# A minibinder against a transcobalamin-like domain from Eremococcus coleocola

A tryptophan near the end of the chain, with a phenylalanine two residues further on, gave this site its aromatic character. The target was the transcobalamin-like C-terminal domain-containing protein of Eremococcus coleocola, and the binder was an 84-residue minibinder. All structures and outcomes here reflect a computed picture of the interface, not laboratory measurement.

Target sequence: MKNNLYKFSLLSLSLIFLFACSPKLNNSVSETGQHETAVIEIKVQGEDQKESNKEVQFDPGMDLLSVMHDNYTIQAKEGLVEGIDGLMANQGQNKGRYWKLIINDQMSQKGAKEIIVKDNDRIVWDLTDDWDF

Starting binder: MKVVKAEVRVSDDYSLRFNFAQDDDGTIRAKLLRIGENSISPFNLSESSTNPNIQAIMQKAKEAIGDPEKLAEVAKELLEELEK

Backbone model:
């Protein structure tokens, strides 16, 4: 049924998008029959970037940096996240802002590479200049 | 809660922003932000750090909470340990 020829073309584009996500599907984590979920929220100065918020799946024992690489375009230096989907810390209009990592309402004391993600974690990245307790 | 916040220029390469908070029970927490020309690095620290050197330096912050100059030196010492 071709109600819209352009919808059929958009469906083909969706297949390309799904094919681009194949590395996630080719991640053999599904072969164990076990995986966990978390919610990732992206903010700029406390404002939700709703299109970047995701519920993600991962194998038990995966670190947060790996989970972020699986779901976002990440720029990192020595394990420190510097950019998420082109939003770069301390550059341009974001001069003086850093990526604040909040896990289950608590600011992390560890970098993303050192954090093992747990089932039902709520993970917030906020590109902010806020430094208060 | 008592809060001491400041920013100091450490070298030509970076500034260090710090925030020390002492809760009513005497527990101290610290947030550091290393601000370089091309990088910015956050650190969130508590007395219960698994690094015994960080634990010891945090106790110095407790003793220095009324002296911003001493707290600036504690913050620099914390950063030096964190960058090892």
């Amino acid at each position: 049924m071709k109600n819209n020829l352009y919808k059929f073309s958009l469906l083909s584009l969706s297949l390309i998008f799904l094919f681009a996500c194949s590395p996630k599907l080719n991640n053999s984590v599904s072969e164990t029959g076990q995986h966990e979920t978390a919610v990732i929220e992206i903010k700029v100065q406390g404002e939700d970037q709703k299109e970047s918020n995701k519920e993600v799946q991962f194998d038990p024992g995966m670190d947060l940096l790996s989970v972020m690489h699986d779901n976002y375009t990440i720029q990192a230096k020595e394990g420190l996240v510097e950019g998420i989907d082109g939003l770069m810390a301390n550059q341009g209009q974001n001069k003086g802002r850093y990526w604040k990592l909040i896990i289950n309402d608590q600011m992390s004391q560890k970098g993303a590479k050192e954090i093992i993600v747990k089932d039902n974690d709520r993970i917030v990245w906020d590109l902010t200049d806020d430094w208060d307790f | 809660m008592k809060v001491v916040k400041a920013e100091v220029r450490v070298s030509d390469d970076y500034s260090l922003r710090f925030n020390f908070a002492q809760d009513d029970d005497g527990t101290i927490r610290a947030k550091l932000l290393r601000i370089g020309e091309n990088s910015i690095s956050p650190f969130n620290l508590s007395e219960s750090s698994t690094n015994p050197n960080i634990q010891a330096i945090m106790q110095k912050a407790k003793e220095a909470i009324g002296d911003p100059e001493k707290l600036a030196e504690v913050a620099k010492e914390l950063l030096e340990e964190l960058e090892k």

At the start, binder strands 2 and 3 covered the target's Trp131 and Phe133, while strand 4 ran past the target's Asn90, Tyr98 and the loop from Met107 to Gln109. Each variant was made from, and compared with, the best design so far, called the template. All mutations were in the binder.

## 1. R17K

R17K ranked far lower than the template. Binder Arg17, on strand 2, had rested against target Trp131, and with lysine there the complex could not be modelled reliably. Lysine keeps the charge while giving up the flat guanidinium group, but the contacts did not explain so large a response in this template.

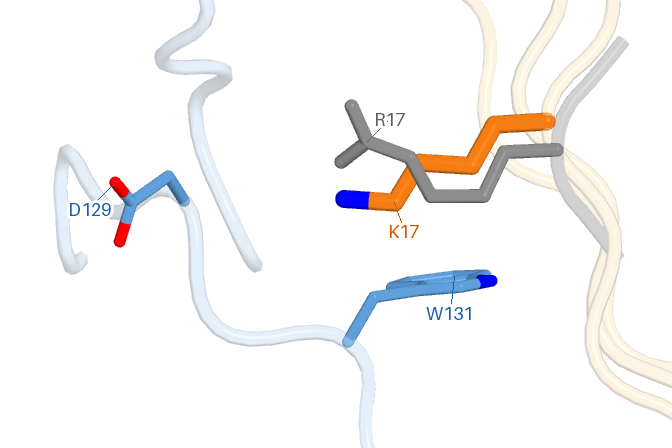
R17K near target Asp129 and Trp131, with the old side chain gray, the new one orange and target residues blue. Only one of the repeated predictions is pictured each time, with dashes for its possible hydrogen bonds; some don't hold up in repeat predictions, and the text doesn't count them.

## 2. P42G

P42G was a far poorer predicted binder. The strand 4 proline had lain against target Tyr98 and Trp131, and the variant had no dependable placement. Glycine probably cost both a nonpolar surface suited to aromatic rings and a restraint on the backbone.

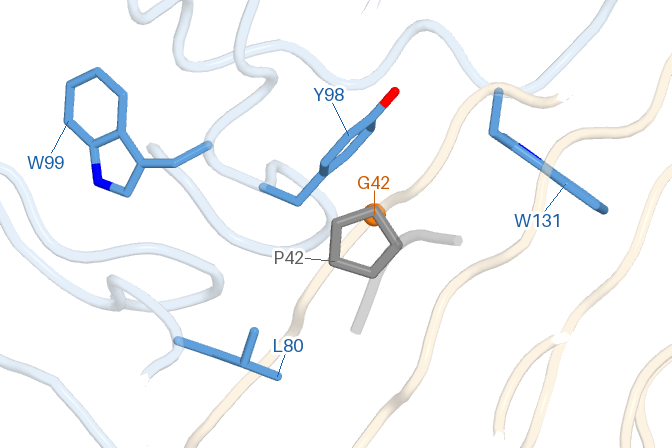
P42G with target Leu80, Tyr98, Trp99 and Trp131.

## 3. F20S/K31W/N44Q

F20S/K31W/N44Q was predicted to bind far worse. Binder Lys31 on strand 3 had hydrogen-bonded to target Trp131 and Asp132, and Asn44 on strand 4 to the backbone of target Met107 and Ser108. Phe20 on strand 2 had only grazed target Phe133. No reliable complex emerged, perhaps because tryptophan crowded the interface or serine weakened the fold.

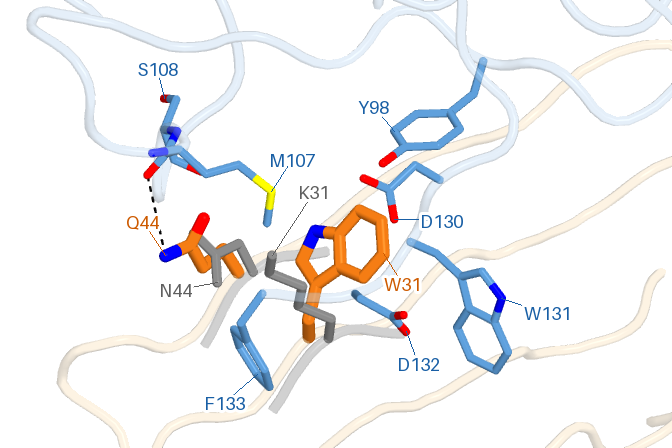
K31W and N44Q among target residues including Met107, Ser108, Trp131 and Phe133.

## 4. K5R/L33M/E37V/S46D

With K5R/L33M/E37V/S46D, the design ranked much lower. Binder Lys5 had formed a salt bridge with target Asp132, and binder Leu33 had touched target Tyr98 and Trp131; the other two positions were peripheral. The variant's placement was uncertain, so no single mutation could be blamed.

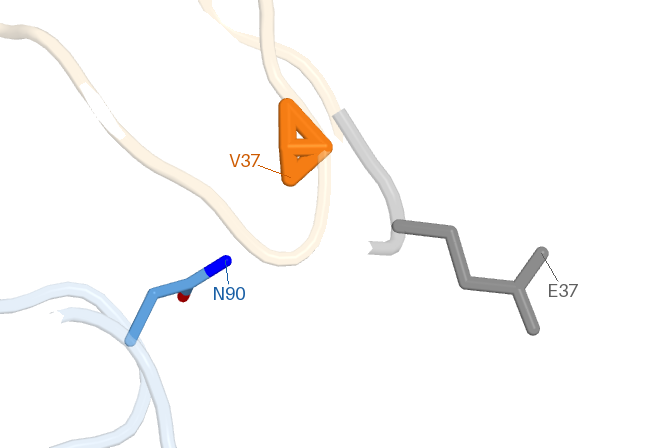
E37V beside target Asn90, with the variant laid onto the template's pose.

## 5. K31I

K31I was a poorer predicted binder. Isoleucine on strand 3 kept contact with target Met107, Trp131 and Phe133 and removed a positive charge from near target Lys100. The hydrogen bonds to target Trp131 and Asp132 gave way to simple packing. A stiff, beta-branched side chain may have fitted too awkwardly to repay that loss.

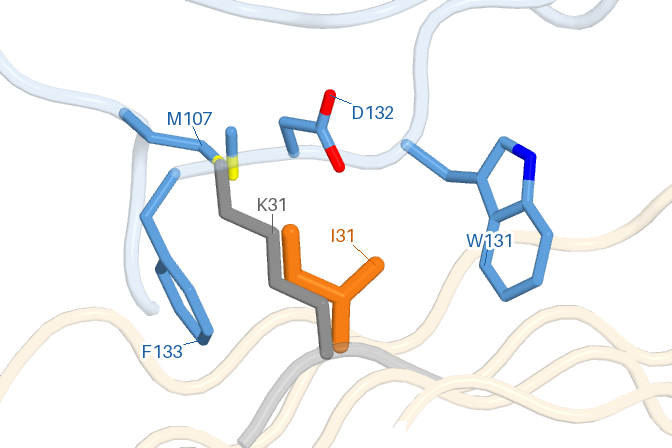
K31I with target Met107, Trp131, Asp132 and Phe133.

## 6. K5G

K5G ranked far below the template. It removed the strand 1 side chain that had paired with target Asp132, and no trustworthy complex was predicted. The missing salt bridge was a plausible cause, although glycine also tends to destabilize beta strands.

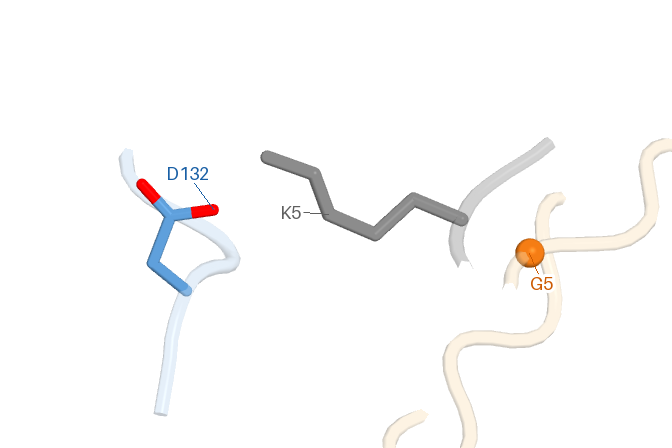
K5G near target Asp132, superimposed on the template's pose.

## 7. S39D/I40V/N44F

S39D/I40V/N44F, all on strand 4, was predicted to bind much worse. Binder Ser39 had made a backbone hydrogen bond to target Asn90, and binder Ile40 had nestled among target Asn90, Gly96, Arg97 and Tyr98. The variant found no settled position. Added negative charge, a smaller side chain at 40 or the loss of asparagine's hydrogen bonds could each have contributed.

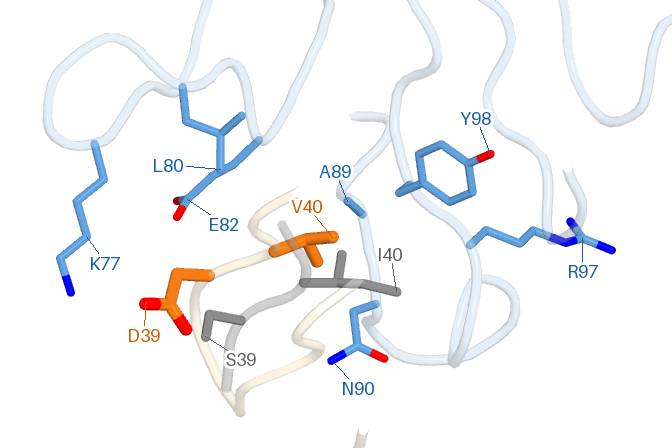
I40V and S39D among target residues including Glu82, Asn90, Arg97 and Tyr98.

## 8. A21D/E37D/I40V/P42I

A21D/E37D/I40V/P42I made a far poorer predicted binder. Ala21 on strand 2 had sat against target Phe133, a ring ill suited to a carboxylate neighbor. The mutations at binder positions 40 and 42 also reshaped two side chains that had met target Tyr98. Without a reliable structure, these remained only possible causes.

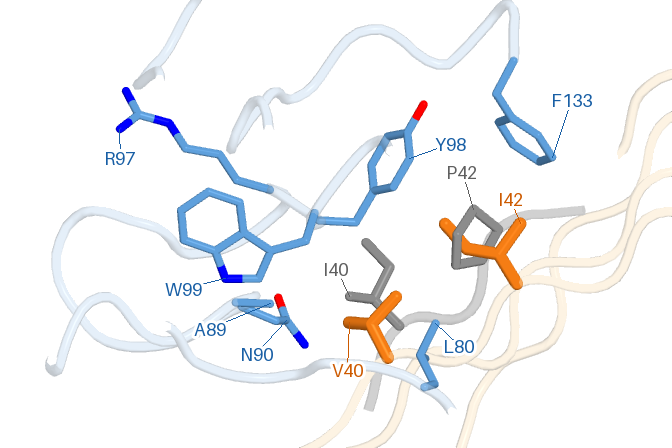
I40V and P42I with target residues including Leu80, Asn90, Tyr98 and Trp99.

## 9. R29Q/K31M/S49N/T50D

R29Q/K31M/S49N/T50D ranked higher and became the template. On strand 3, Gln29 kept arginine's contact with target Phe133. Binder Met31 lay against target Met107, Trp131 and Phe133, without lysine's hydrogen bonds or its like charge near target Lys100. In a binder loop, Asn49 made no steady contact and Asp50 brushed target Lys110. Elsewhere, binder Glu37 gained a backbone hydrogen bond to target Lys95.

A less positive binder may have suited these target lysines, and flexible methionine may have fitted where isoleucine had not. None of the four mutations was tested alone, however.

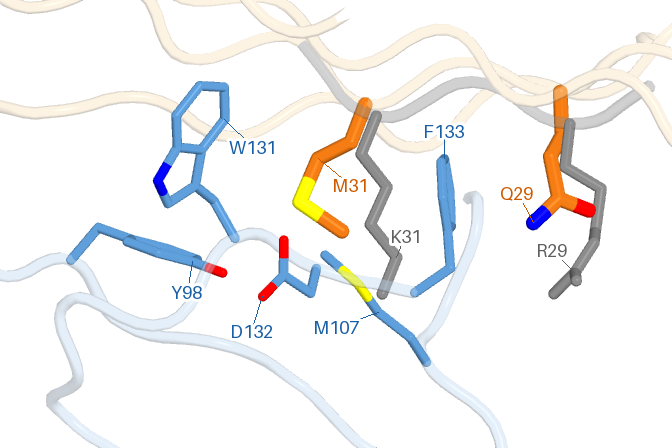
K31M and R29Q with target Tyr98, Met107, Trp131, Asp132 and Phe133.

## 10. L45E

L45E was predicted to bind far worse. Leu45 on strand 4 had only skimmed target Gln109, so its contacts did not explain why the complex became uncertain. Replacing a hydrophobic side chain with a charged one may have disturbed the binder's own packing.

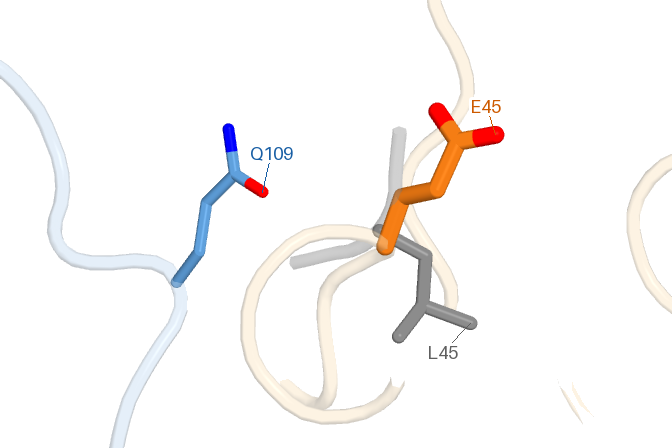
L45E beside target Gln109, overlaid on the template's pose.

## 11. R17K/N38G/S46K

R17K/N38G/S46K ranked about level with the template and was not kept. Binder Lys17 still met target Trp131, and loop position 38 stayed marginal. Binder Lys46 replaced serine's hydrogen bond to target Gln109 with a backbone bond and packing, while the bond from binder Glu37 to target Lys95 disappeared. R17K, so costly in variant 1, was tolerated in this company.

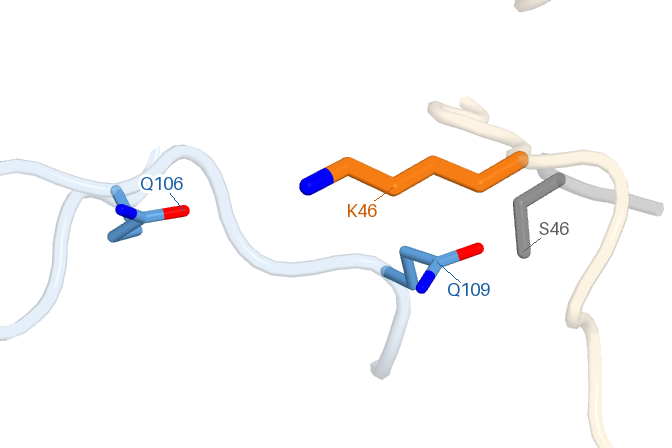
S46K with target Gln106 and Gln109.

## 12. F18Q/S39E/I40L

F18Q/S39E/I40L was a much poorer predicted binder. Binder Ile40 had fitted against target Asn90, Gly96 and Tyr98, whereas Phe18 on strand 2 had scarcely reached target Trp131. The variant could not be placed with confidence. Leucine's different branching, an acid at 39 near target Glu82, or a fold weakened by losing phenylalanine might have been responsible.

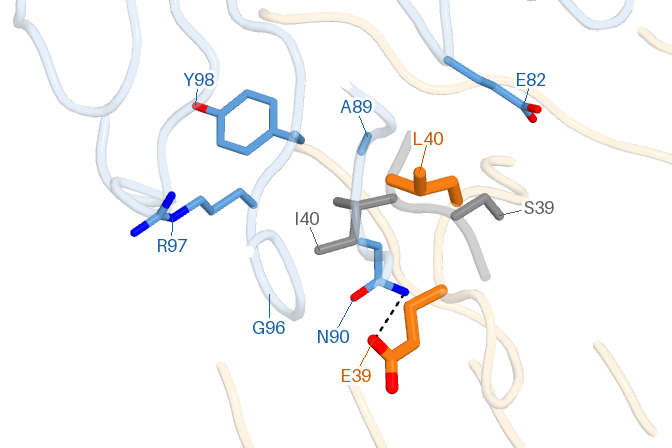
I40L and S39E among target residues including Glu82, Asn90, Gly96 and Tyr98.

## 13. Q29L

Q29L ranked far lower. Both arginine and glutamine at this strand 3 position had leaned on target Phe133, yet leucine gave no dependable complex. The position may favor a side chain with a slender stem and a polar tip; an aromatic neighbor did not guarantee that leucine would suit it.

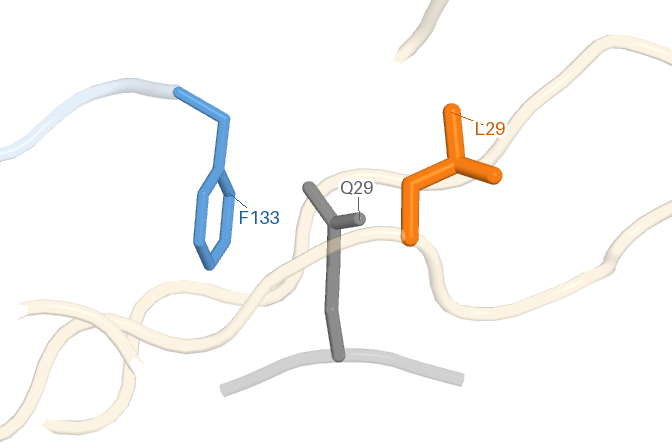
Q29L beside target Phe133, laid onto the template's pose.

## 14. G36T

G36T was a better predicted binder and was carried forward. This strand 3 position kept its backbone hydrogen bond to target Asn90. Binder Asn44 switched its hydrogen bond from the backbone of target Met107 to that of Ser108, binder Ser46 gained a backbone bond to target Gln109, and binder Glu37 lost its bond to target Lys95. Because threonine added no contact of its own, its preference for beta structure may have helped by steadying the strand.

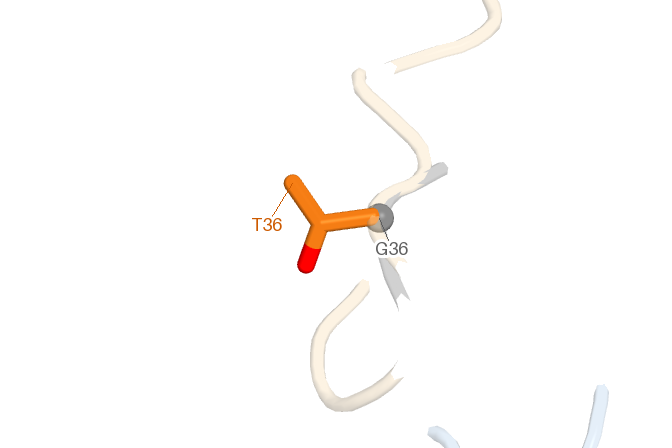
G36T, with no target residue close enough to be drawn.

## 15. A6F/L33M/I40K/S46V

A6F/L33M/I40K/S46V was predicted to bind far worse. Lysine put a charge where binder Ile40 had met target Tyr98, and valine removed the hydroxyl of binder Ser46, a hydrogen-bond partner of target Gln109. The variant also altered Leu33 on strand 3 and added bulk to strand 1. No reliable complex was available to separate these effects.

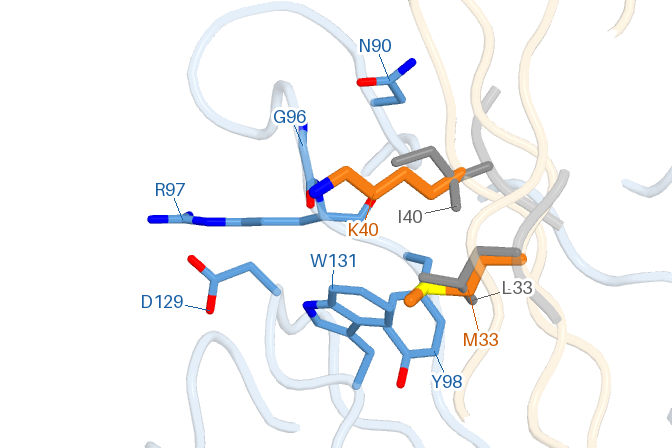
I40K and L33M overlaid on the template's pose, with target residues including Asn90, Tyr98 and Trp131.

## 16. R17K

R17K, made alone on the current template, left the ranking essentially unchanged and was not adopted. Lysine lay against target Trp131 as arginine had. Binder Asn44 regained its bond to the backbone of target Met107, while binder Ser46 lost its backbone bond to target Gln109. The contrast with variant 1 suggested that the intervening mutations had made the interface less dependent on arginine.

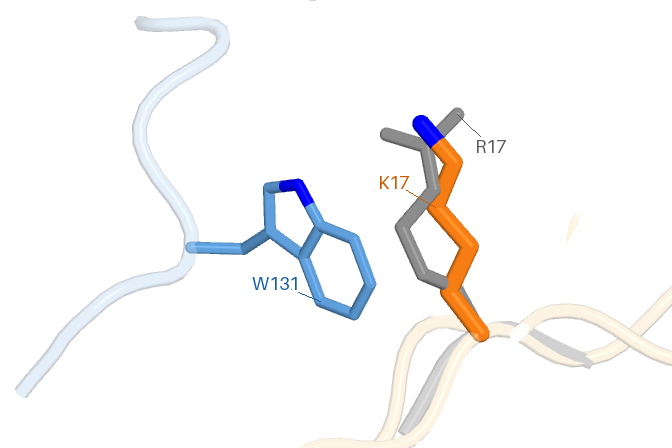
R17K beside target Trp131.

## 17. N44Y/L45M/L82W

N44Y/L45M/L82W was predicted to bind better and became the template. Tyr44 on strand 4 gave up asparagine's hydrogen bond to target Ser108 but spread across target Met107, Gln109 and Phe133. On helix 2, Trp82 reached target Gln109 and Lys110, where leucine had made no steady contact. Binder Met45 remained peripheral, binder Asn49 gained a hydrogen bond to target Gln109, and binder Met31 lost contact with target Trp131.

Broader coverage of the target's loop by two aromatic side chains was a plausible explanation, though the individual contributions were not isolated.

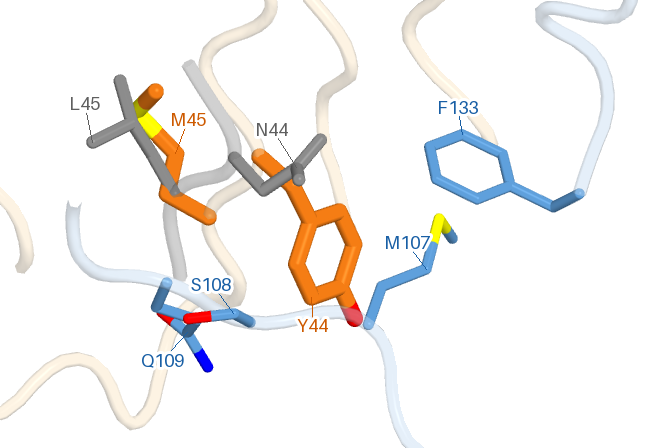
N44Y and L45M with target Met107, Ser108, Gln109 and Phe133.

## 18. D23E/S41D/E47D

D23E/S41D/E47D ranked much lower. Binder positions 23 and 47 had made no steady target contact, and Ser41 on strand 4 had only brushed target Leu80, so the contacts said little about why the placement became unreliable. Repulsion between the new Asp41 and target Glu82 was one possibility.

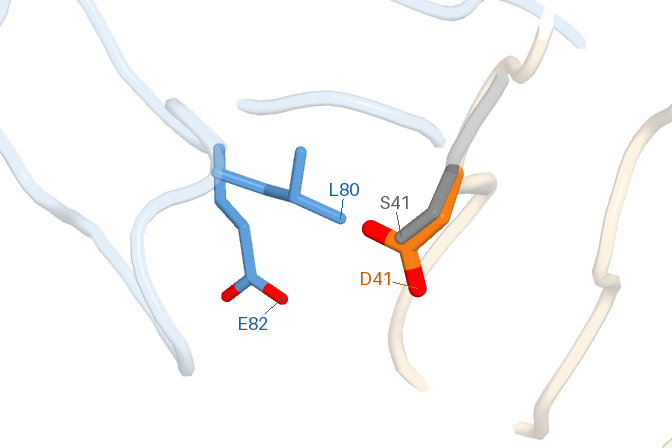
S41D near target Leu80 and Glu82, superimposed on the template's pose.

## 19. Q29M/Y44M/N49D

Q29M/Y44M/N49D was a poorer predicted binder. Both methionines kept their predecessors' target partners, but binder Asp49 lost asparagine's hydrogen bond to target Gln109. The backbone bond from binder Ser46 to that glutamine also went, as did the packing of binder Asn19 against target Trp131 and of binder Trp82 against target Lys110. Although binder Met31 regained target Trp131, the hold on the Gln109 loop appeared to loosen.

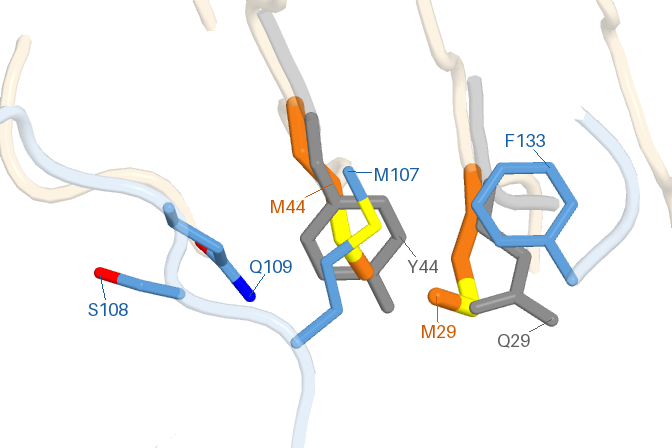
Y44M and Q29M with target Met107, Ser108, Gln109 and Phe133.

## The final design

Variant 17 was the best design overall, ranking far higher than the start and having a confidently predicted interface. It carried R29Q/K31M/G36T/N44Y/L45M/S49N/T50D/L82W.

Final binder: MKVVKAEVRVSDDYSLRFNFAQDDDGTIQAMLLRITENSISPFYMSESNDNPNIQAIMQKAKEAIGDPEKLAEVAKELLEEWEK

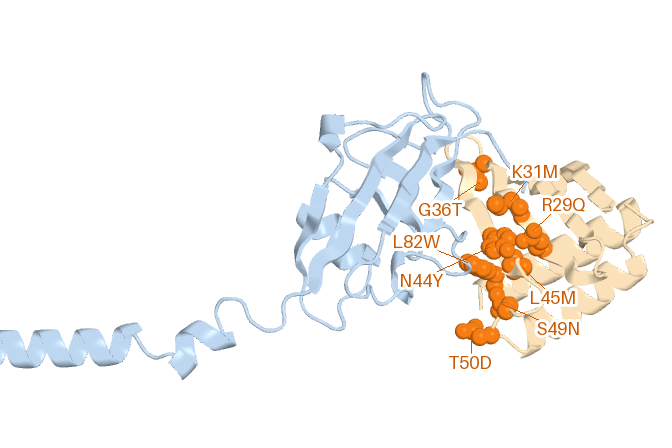
The final complex, with the target pale blue, the binder pale orange and the side chains that differ from the start as orange spheres.

## What the target wants from a binder

The predictions favored a sheet that covered the target's Tyr98, Trp131 and Phe133 with nonpolar side chains, supplied by binder Ala21, Met31, Leu33, Ile40 and Pro42. Single mutations supported proline at 42, a lysine at 5 to pair with target Asp132, and glutamine over leucine at 29. Every variant that changed Leu33 or Ile40 ranked far lower, though always alongside other mutations. Binder position 17 accepted arginine or lysine against target Trp131 in the later templates.

Around this center, the favored design made backbone hydrogen bonds to target Asn90 from binder positions 36 and 39, with threonine preferred to glycine at 36. It engaged the target's loop from Met107 to Lys110 through aromatic side chains at binder positions 44 and 82, hydrogen-bonding ones at 46 and 49, and an aspartate at 50 that formed a salt bridge with target Lys110. Support for these loop contacts came from combined mutations.

The predictions disfavored glycine at binder positions 5 and 42, leucine at 29, isoleucine at 31 and glutamate at 45. Less certainly, they also disfavored a charge at 21 or 40, and acidic side chains at 39 or 41 near the target's Glu82.